The target is a peptidase inhibitor family I36 protein from an unclassified Streptomyces: MRKFWPMVAVGMAAAFLPVAAPQTTAAQELCPPGKFCLFENSNGRGHWASYTSATADVRRQGLTAARADLNASKHAWCLWSQPNYKGTKKVLPRSNQGLHNLGGSFLSAASASTPLC

The starting binder is a nanobody, numbered sequentially along its chain: EVQLVESGGGLVQPGGSLRLSCAASGRTDDVFFMAWFRQAPGQEREFVAGINLYRGSSLYADSVRGRFTNSRDNSKNTLYLQMNSLRAEDTAVYYCAAMTGNATVSRNIAEAMAYWGQGTLVTVSS

In silico complex, binder last:
């Protein structure tokens, strides 16, 4: 509990501070129900896009990379660090738990409902 | 097609209150997020407050947090904005907007809105 916000002492940013009403928060409210959403920045700022099945390259939708996700879909999703489902693979469960920091940069994604994942 | 009609704007003194209404009609079943924006003369349109209609949770711009409150009447398909402790800098045309589930790539919340109302003027002045 950090109360007054001049604090700052903390890292400033943070998130866990009067912004805890997190605008985590903003990203979480903007993903349509039933969709898988990818966000350019790990805090959900910047460009974002929603998907139903797959993207071979998020840059074609205007993201420099996917760095956070919100999975409002009913499926697990796979992400890859390179376009066209190549490079390092990360598997995300079908959990609708708010904005999730991917811990890296990803360029392609596919739903577990597709053979690509 | 969704139509959005704002009402409730007017002249009010600093420290006063107003309640804005946005009546939504038409094919509203795809609308999942509704919001208020405002635009003062010579300024860009800015996000004020919004509500996710499925989660029931609200977002507020920092400049209005604690003073403005969203609410919704589902039986009337109406979004409200209760504005308290009004300040001169709240003077603007206030717009209602709605986002549908046909999401596309968006750079900001305003670009993601599919439908806009015509606006209602709020003037905060002595």
């Amino acid at each position: 509990m950090r109360k007054f916000w001049p604090m700052v002492a903390v890292g400033m940013a943070a998130a866990f501070l009067p912004v805890a009403a997190p605008q985590t928060t903003a990203a979480q409210e903007l993903c349509p129900p039933g969709k898988f959403c990818l966000f350019e920045n790990s805090n959900g700022r910047g460009h974002w896009a929603s998907y139903t099945s797959a993207t071979a390259d998020v840059r074609r939708q205007g993201l420099t990379a996917a760095r956070a996700d919100l999975n409002a879909s009913k499926h697990a999703w796979c992400l890859w660090s390179q376009p066209n489902y190549k490079g390092t693979k990360k598997v995300l469960p079908r959990s609708n738990q708010g904005l999730h920091n991917l811990g890296g940069s990803f360029l392609s994604a596919a739903s577990a409902s597709t053979p690509l994942c | 097609e969704v139509q959005l009609v704002e009402s409730g704007g007017g002249l009010v003194q600093p420290g006063g209150s107003l309640r804005l209404s946005c009546a939504a009609s038409g094919r509203t079943d795809d609308v999942f997020f509704m919001a208020w924006f405002r635009q003062a003369p010579g300024q860009e349109r800015e996000f004020v407050a919004g509500i996710n209609l499925y989660r029931g949770s609200s977002l507020y711009a920092d400049s209005v947090r604690g003073r403005f409150t969203n609410s919704r009447d589902n039986s009337k398909n109406t979004l409200y904005l209760q504005m308290n402790s009004l300040r001169a800098e709240d003077t603007a045309v206030y717009y209602c907007a709605a986002m549908t589930g046909n999401a596309t790539v968006s750079r900001n919340i305003a670009e993601a809105m599919a439908y806009w109302g015509q606006g209602t003027l709020v003037t905060v002045s002595s």

The site on the target comprises a helical stretch including Ala26, Glu29 and Leu30, a loop running through Cys31, Pro32 and Pro33 to Lys35, and a strand from Trp48 to Ser50, with His47 and Gln61 nearby. All structures and effects on binding are a model's predictions, and none is measured. Each step makes one swap in the parent, the best design up to that point.

The first swap is Ile109Asp, in the binder's CDR3, where isoleucine rests against the target's Leu30. For binding, it is predicted to be detrimental. The aspartate only grazes Leu30, and the pose shifts, with the binder's Met99 now meeting the target's Trp48. A short, charged side chain is probably a poor partner for leucine.

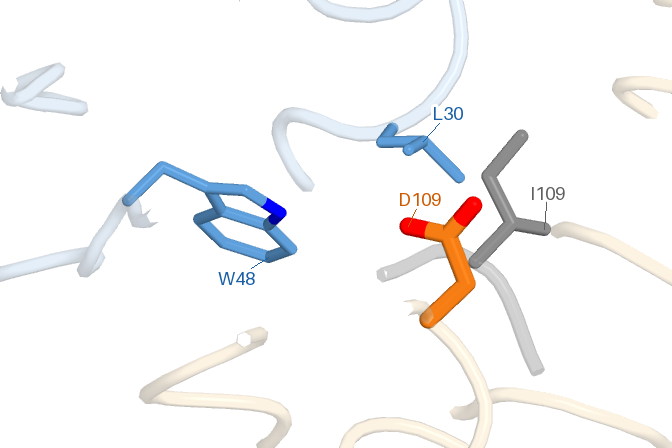
Ile109Asp beside the target's Leu30 and Trp48, with the old side chain gray, the new one orange and target residues blue. These views use one predicted model apiece and draw its polar contacts as dashes; the text counts only contacts that most of the models share.

In CDR1, Phe32Tyr alters a ring that lies across the target from Leu30 to Pro33. Under this swap, predicted affinity goes down. Tyrosine keeps those contacts and adds a hydrogen bond to the Leu30 backbone, which perhaps fails to repay the cost of bringing a hydroxyl onto a largely nonpolar patch.

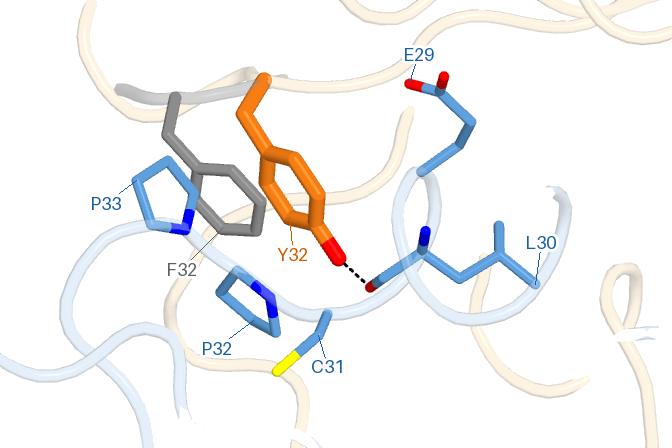
Phe32Tyr with target residues Glu29 through Pro33.

Asn52His replaces a CDR2 residue that touches the target's Glu29 and hydrogen bonds to its backbone. The model classes it as affinity-reducing. Histidine still touches Glu29, but the bond is gone and the pose moves, suggesting that the ring cannot reproduce the geometry of the amide.

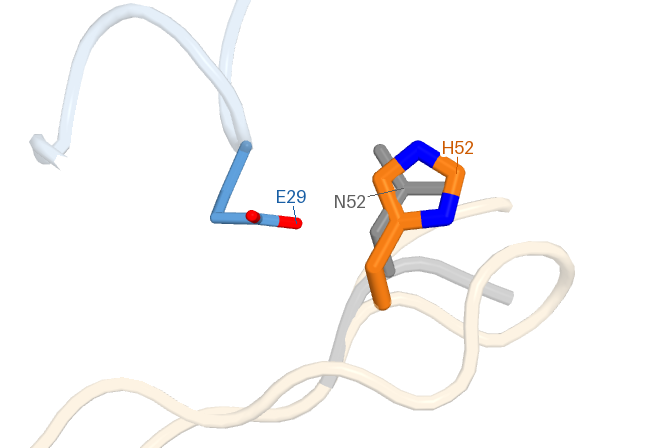
Asn52His with the target's Glu29.

Asn108Trp changes a CDR3 residue that only brushes the target's Trp48. The variant is expected to bind far less avidly than the parent. The model cannot place it with confidence, so its contacts are unknown; the large indole may crowd the interface or disturb the loop.

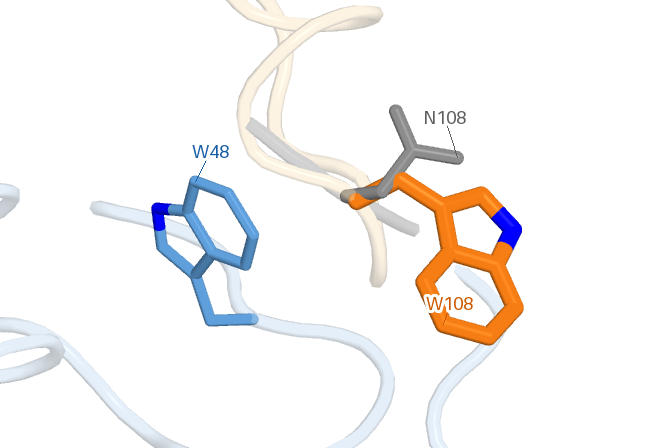
Asn108Trp, laid onto the parent's pose, with the target's Trp48.

Phe32Ser returns to the CDR1 ring that covers the target's Leu30, Cys31 and both prolines. With it, the binder is predicted to engage the target much less readily. No reliable pose emerges, plausibly because serine is too small and polar to replace that broad hydrophobic contact.

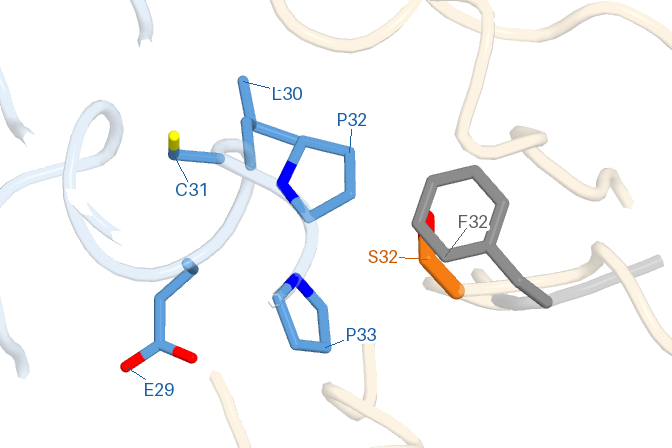
Phe32Ser with target residues Glu29 through Pro33.

Gly101Lys adds a side chain in CDR3, where the backbone hydrogen bonds to the target's Lys35. The variant is a better predicted binder than the parent and takes its place. In a shifted pose, the bond survives and the lysine lies against the target's Pro33. Its methylene chain probably supplies packing that glycine cannot.

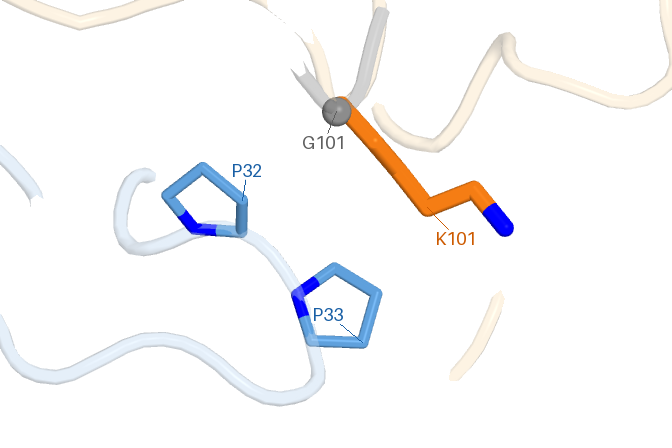
Gly101Lys with the target's Pro32 and Pro33.

In CDR2, Ser57Met replaces a serine hydrogen bonded to the target's Glu29. The computed effect on binding is neutral, and the parent stays. Methionine leans on Glu29 without the bond, while the pose moves and the binder's Val105 loses touch with the target's Ala49. The bond seems dispensable, or else packing makes up for it.

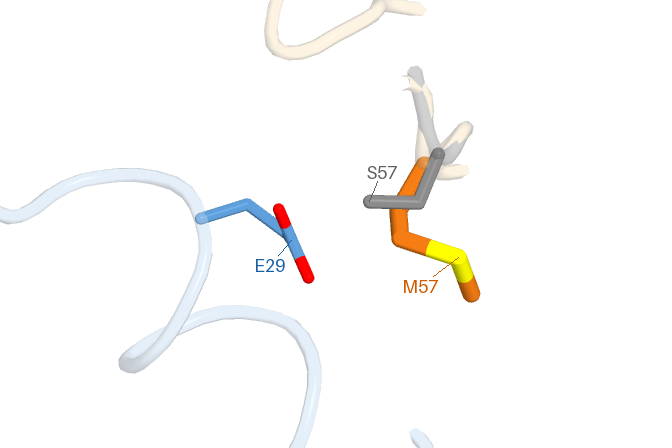
Ser57Met with the target's Glu29, the old binder laid onto the new pose.

Val105Ala trims a CDR3 side chain that sits against the target's Ala49 and Gln61. Predicted affinity goes up, and this variant becomes the parent. Alanine retains both partners as the pose adjusts, so the smaller group may let the loop settle more comfortably against the strand.

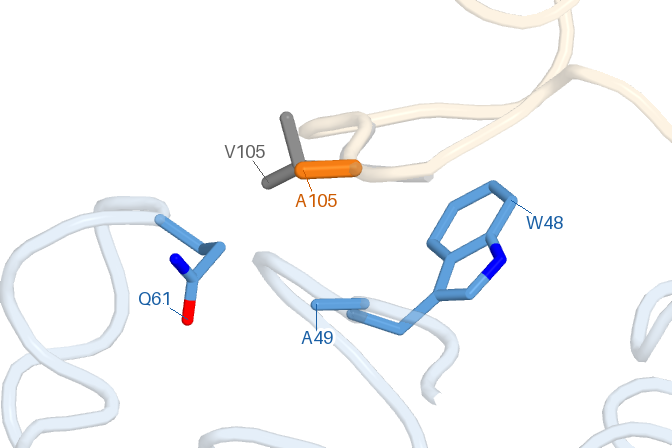
Val105Ala with the target's Trp48, Ala49 and Gln61, the old binder laid onto the new pose.

Ser57Thr revisits the CDR2 serine and its hydrogen bond to the target's Glu29. The prediction is affinity-neutral, and serine is retained. Threonine touches Glu29 but makes no hydrogen bond, despite its hydroxyl. As with methionine, simple contact appears to be enough.

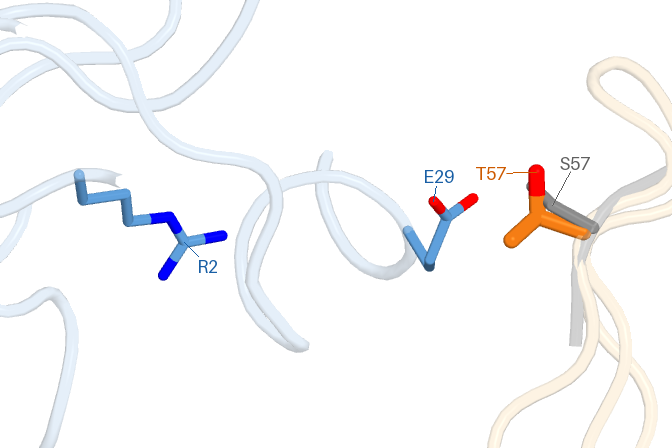
Ser57Thr with the target's Arg2 and Glu29.

Ser106Gly alters a CDR3 residue that both rests on the target's Trp48 and pairs with it backbone to backbone. The variant is predicted to bind less avidly than the parent. The backbone bond persists but the packing disappears, although the binder's Met99 gains contact with the target's Leu30 and Trp48. Lost packing and the added flexibility of glycine could both contribute.

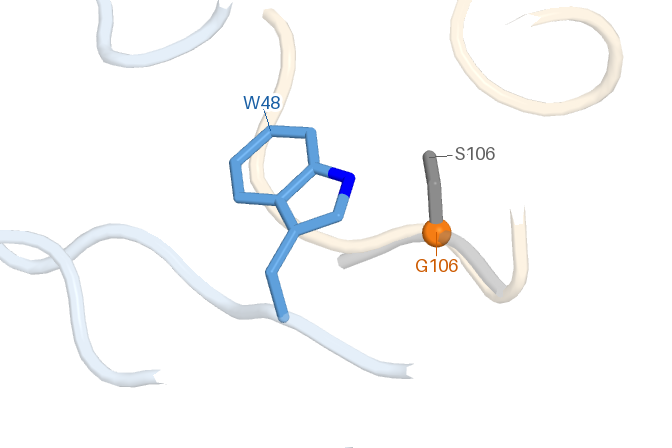
Ser106Gly with the target's Trp48.

Ala105Leu enlarges the CDR3 side chain facing the target's Ala49 and Gln61. The binder is now expected to bind far less readily. The pose shifts, and leucine reaches Gln61 but no longer Ala49. With alanine ahead of valine and leucine well behind, space here appears tight.

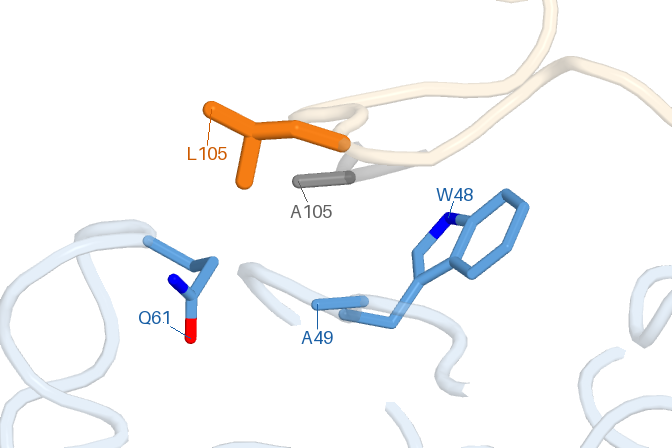
Ala105Leu with the target's Trp48, Ala49 and Gln61.

Tyr54Phe removes the hydroxyl from a CDR2 ring lying on the target's Pro33. In the model, the variant is as good a binder as the parent, which is kept. Phenylalanine makes the same contact, implying that the hydroxyl adds little to the pairing of ring and proline.

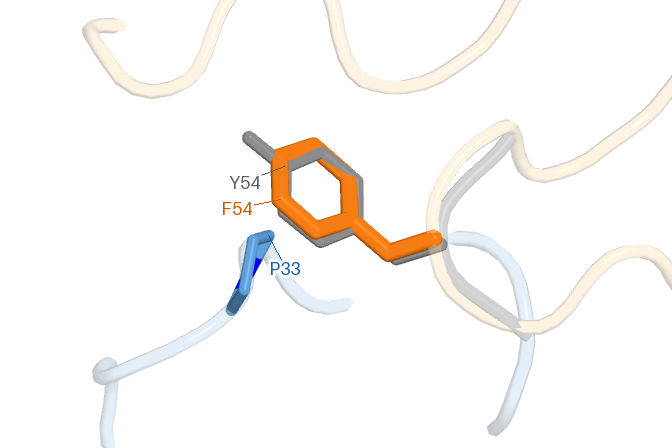
Tyr54Phe with the target's Pro33.

Also in CDR2, Leu59Phe changes a residue nestled against Ala26 and Glu29 of the target's helix. For binding, the swap is computed to be detrimental. Phenylalanine touches the same residues, so the contacts leave the decline unexplained.

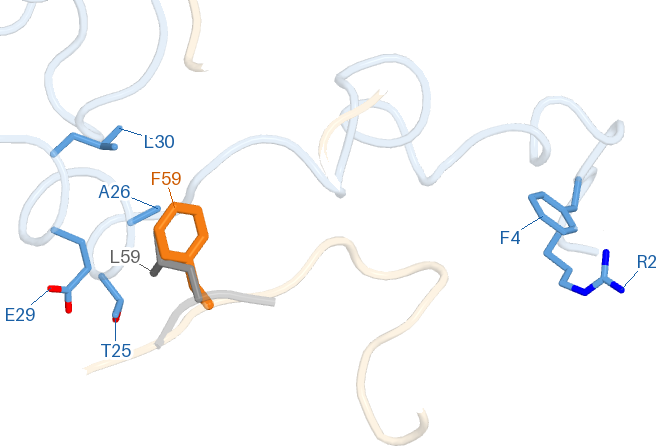
Leu59Phe with nearby target residues, including Thr25, Ala26, Glu29 and Leu30.

Phe32Trp puts a larger ring on the CDR1 contact with the target's Leu30 through Pro33. Predicted affinity drops sharply. Tryptophan extends to Glu29 as well, but the pose changes, and the binder's Lys101 and Ala112 lose their packing on Pro33 and Trp48, respectively. The extra bulk probably unseats CDR3, and with tyrosine and serine also falling short, the patch seems to suit phenylalanine's size and nonpolar character.

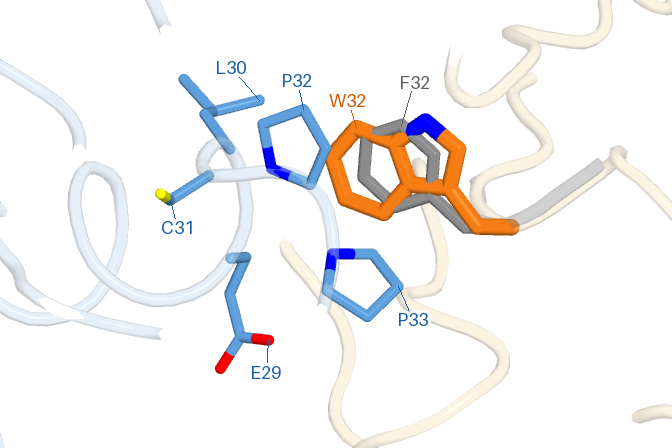
Phe32Trp with target residues Glu29 through Pro33, the old binder laid onto the new pose.

Ile109Tyr places an aromatic ring where CDR3 meets the target's Leu30. The model classes it as strongly affinity-reducing. Tyrosine touches both Leu30 and Ala26, and the binder's Met99 also reaches Leu30, so lost contact is not the explanation. Taken with the aspartate, the result suggests a preference for a compact aliphatic group.

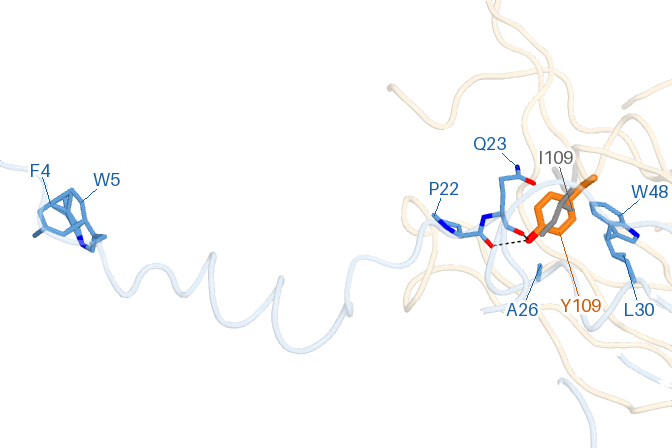
Ile109Tyr with nearby target residues, including Ala26, Leu30 and Trp48.

Ala103Met lengthens a CDR3 residue whose backbone hydrogen bonds to the target's Ser50. The variant is expected to bind more avidly than the parent and is carried forward. Methionine preserves the bond and reaches the target's Pro32 and Trp48, its flexible chain apparently covering nonpolar surface beyond the reach of alanine.

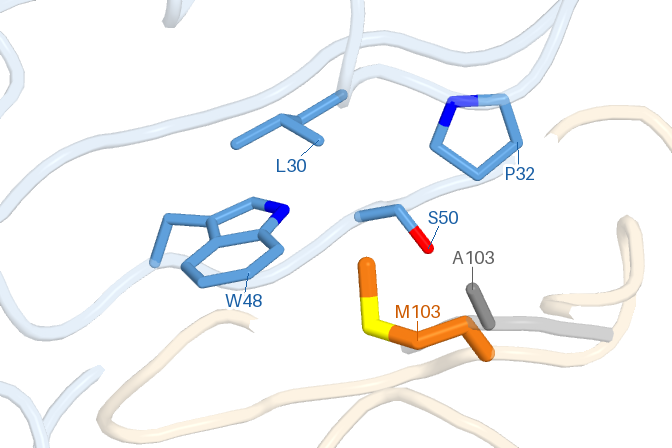
Ala103Met with the target's Leu30, Pro32, Trp48 and Ser50.

The best design overall combines Gly101Lys, Ala103Met and Val105Ala, has a confidently modelled interface, and is predicted to bind far better than the start: EVQLVESGGGLVQPGGSLRLSCAASGRTDDVFFMAWFRQAPGQEREFVAGINLYRGSSLYADSVRGRFTNSRDNSKNTLYLQMNSLRAEDTAVYYCAAMTKNMTASRNIAEAMAYWGQGTLVTVSS

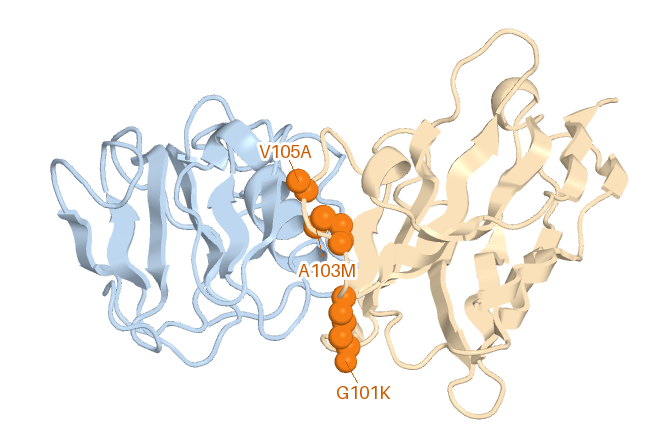
The final complex, with the target pale blue, the binder pale orange and the side chains that differ from the start as orange spheres.

Against this target, the predictions favor closely fitted nonpolar packing around Leu30, the two prolines and Trp48. On the binder, that means phenylalanine at 32, isoleucine at 109, methionine at 103 and lysine at 101, with either tyrosine or phenylalanine at 54. Along the target's strand, where CDR3 makes backbone hydrogen bonds to Trp48 and Ser50, they favor small side chains: alanine at 105 and serine at 106. Near Glu29, asparagine is preferred at 52 and leucine at 59, while 57 accepts serine, threonine or methionine. The binder's Arg55 forms a salt bridge with Glu29 in both the starting and final models, but its contribution is untested.

The predictions argue against larger aromatic groups at 32, 59, 108 and 109, histidine at 52, leucine at 105 and aspartate at 109, and against shrinking 32 to serine or 106 to glycine. Added bulk is favored where glycine or alanine leaves target surface within reach, as at 101 and 103, but an extra contact alone is no guarantee of better predicted binding.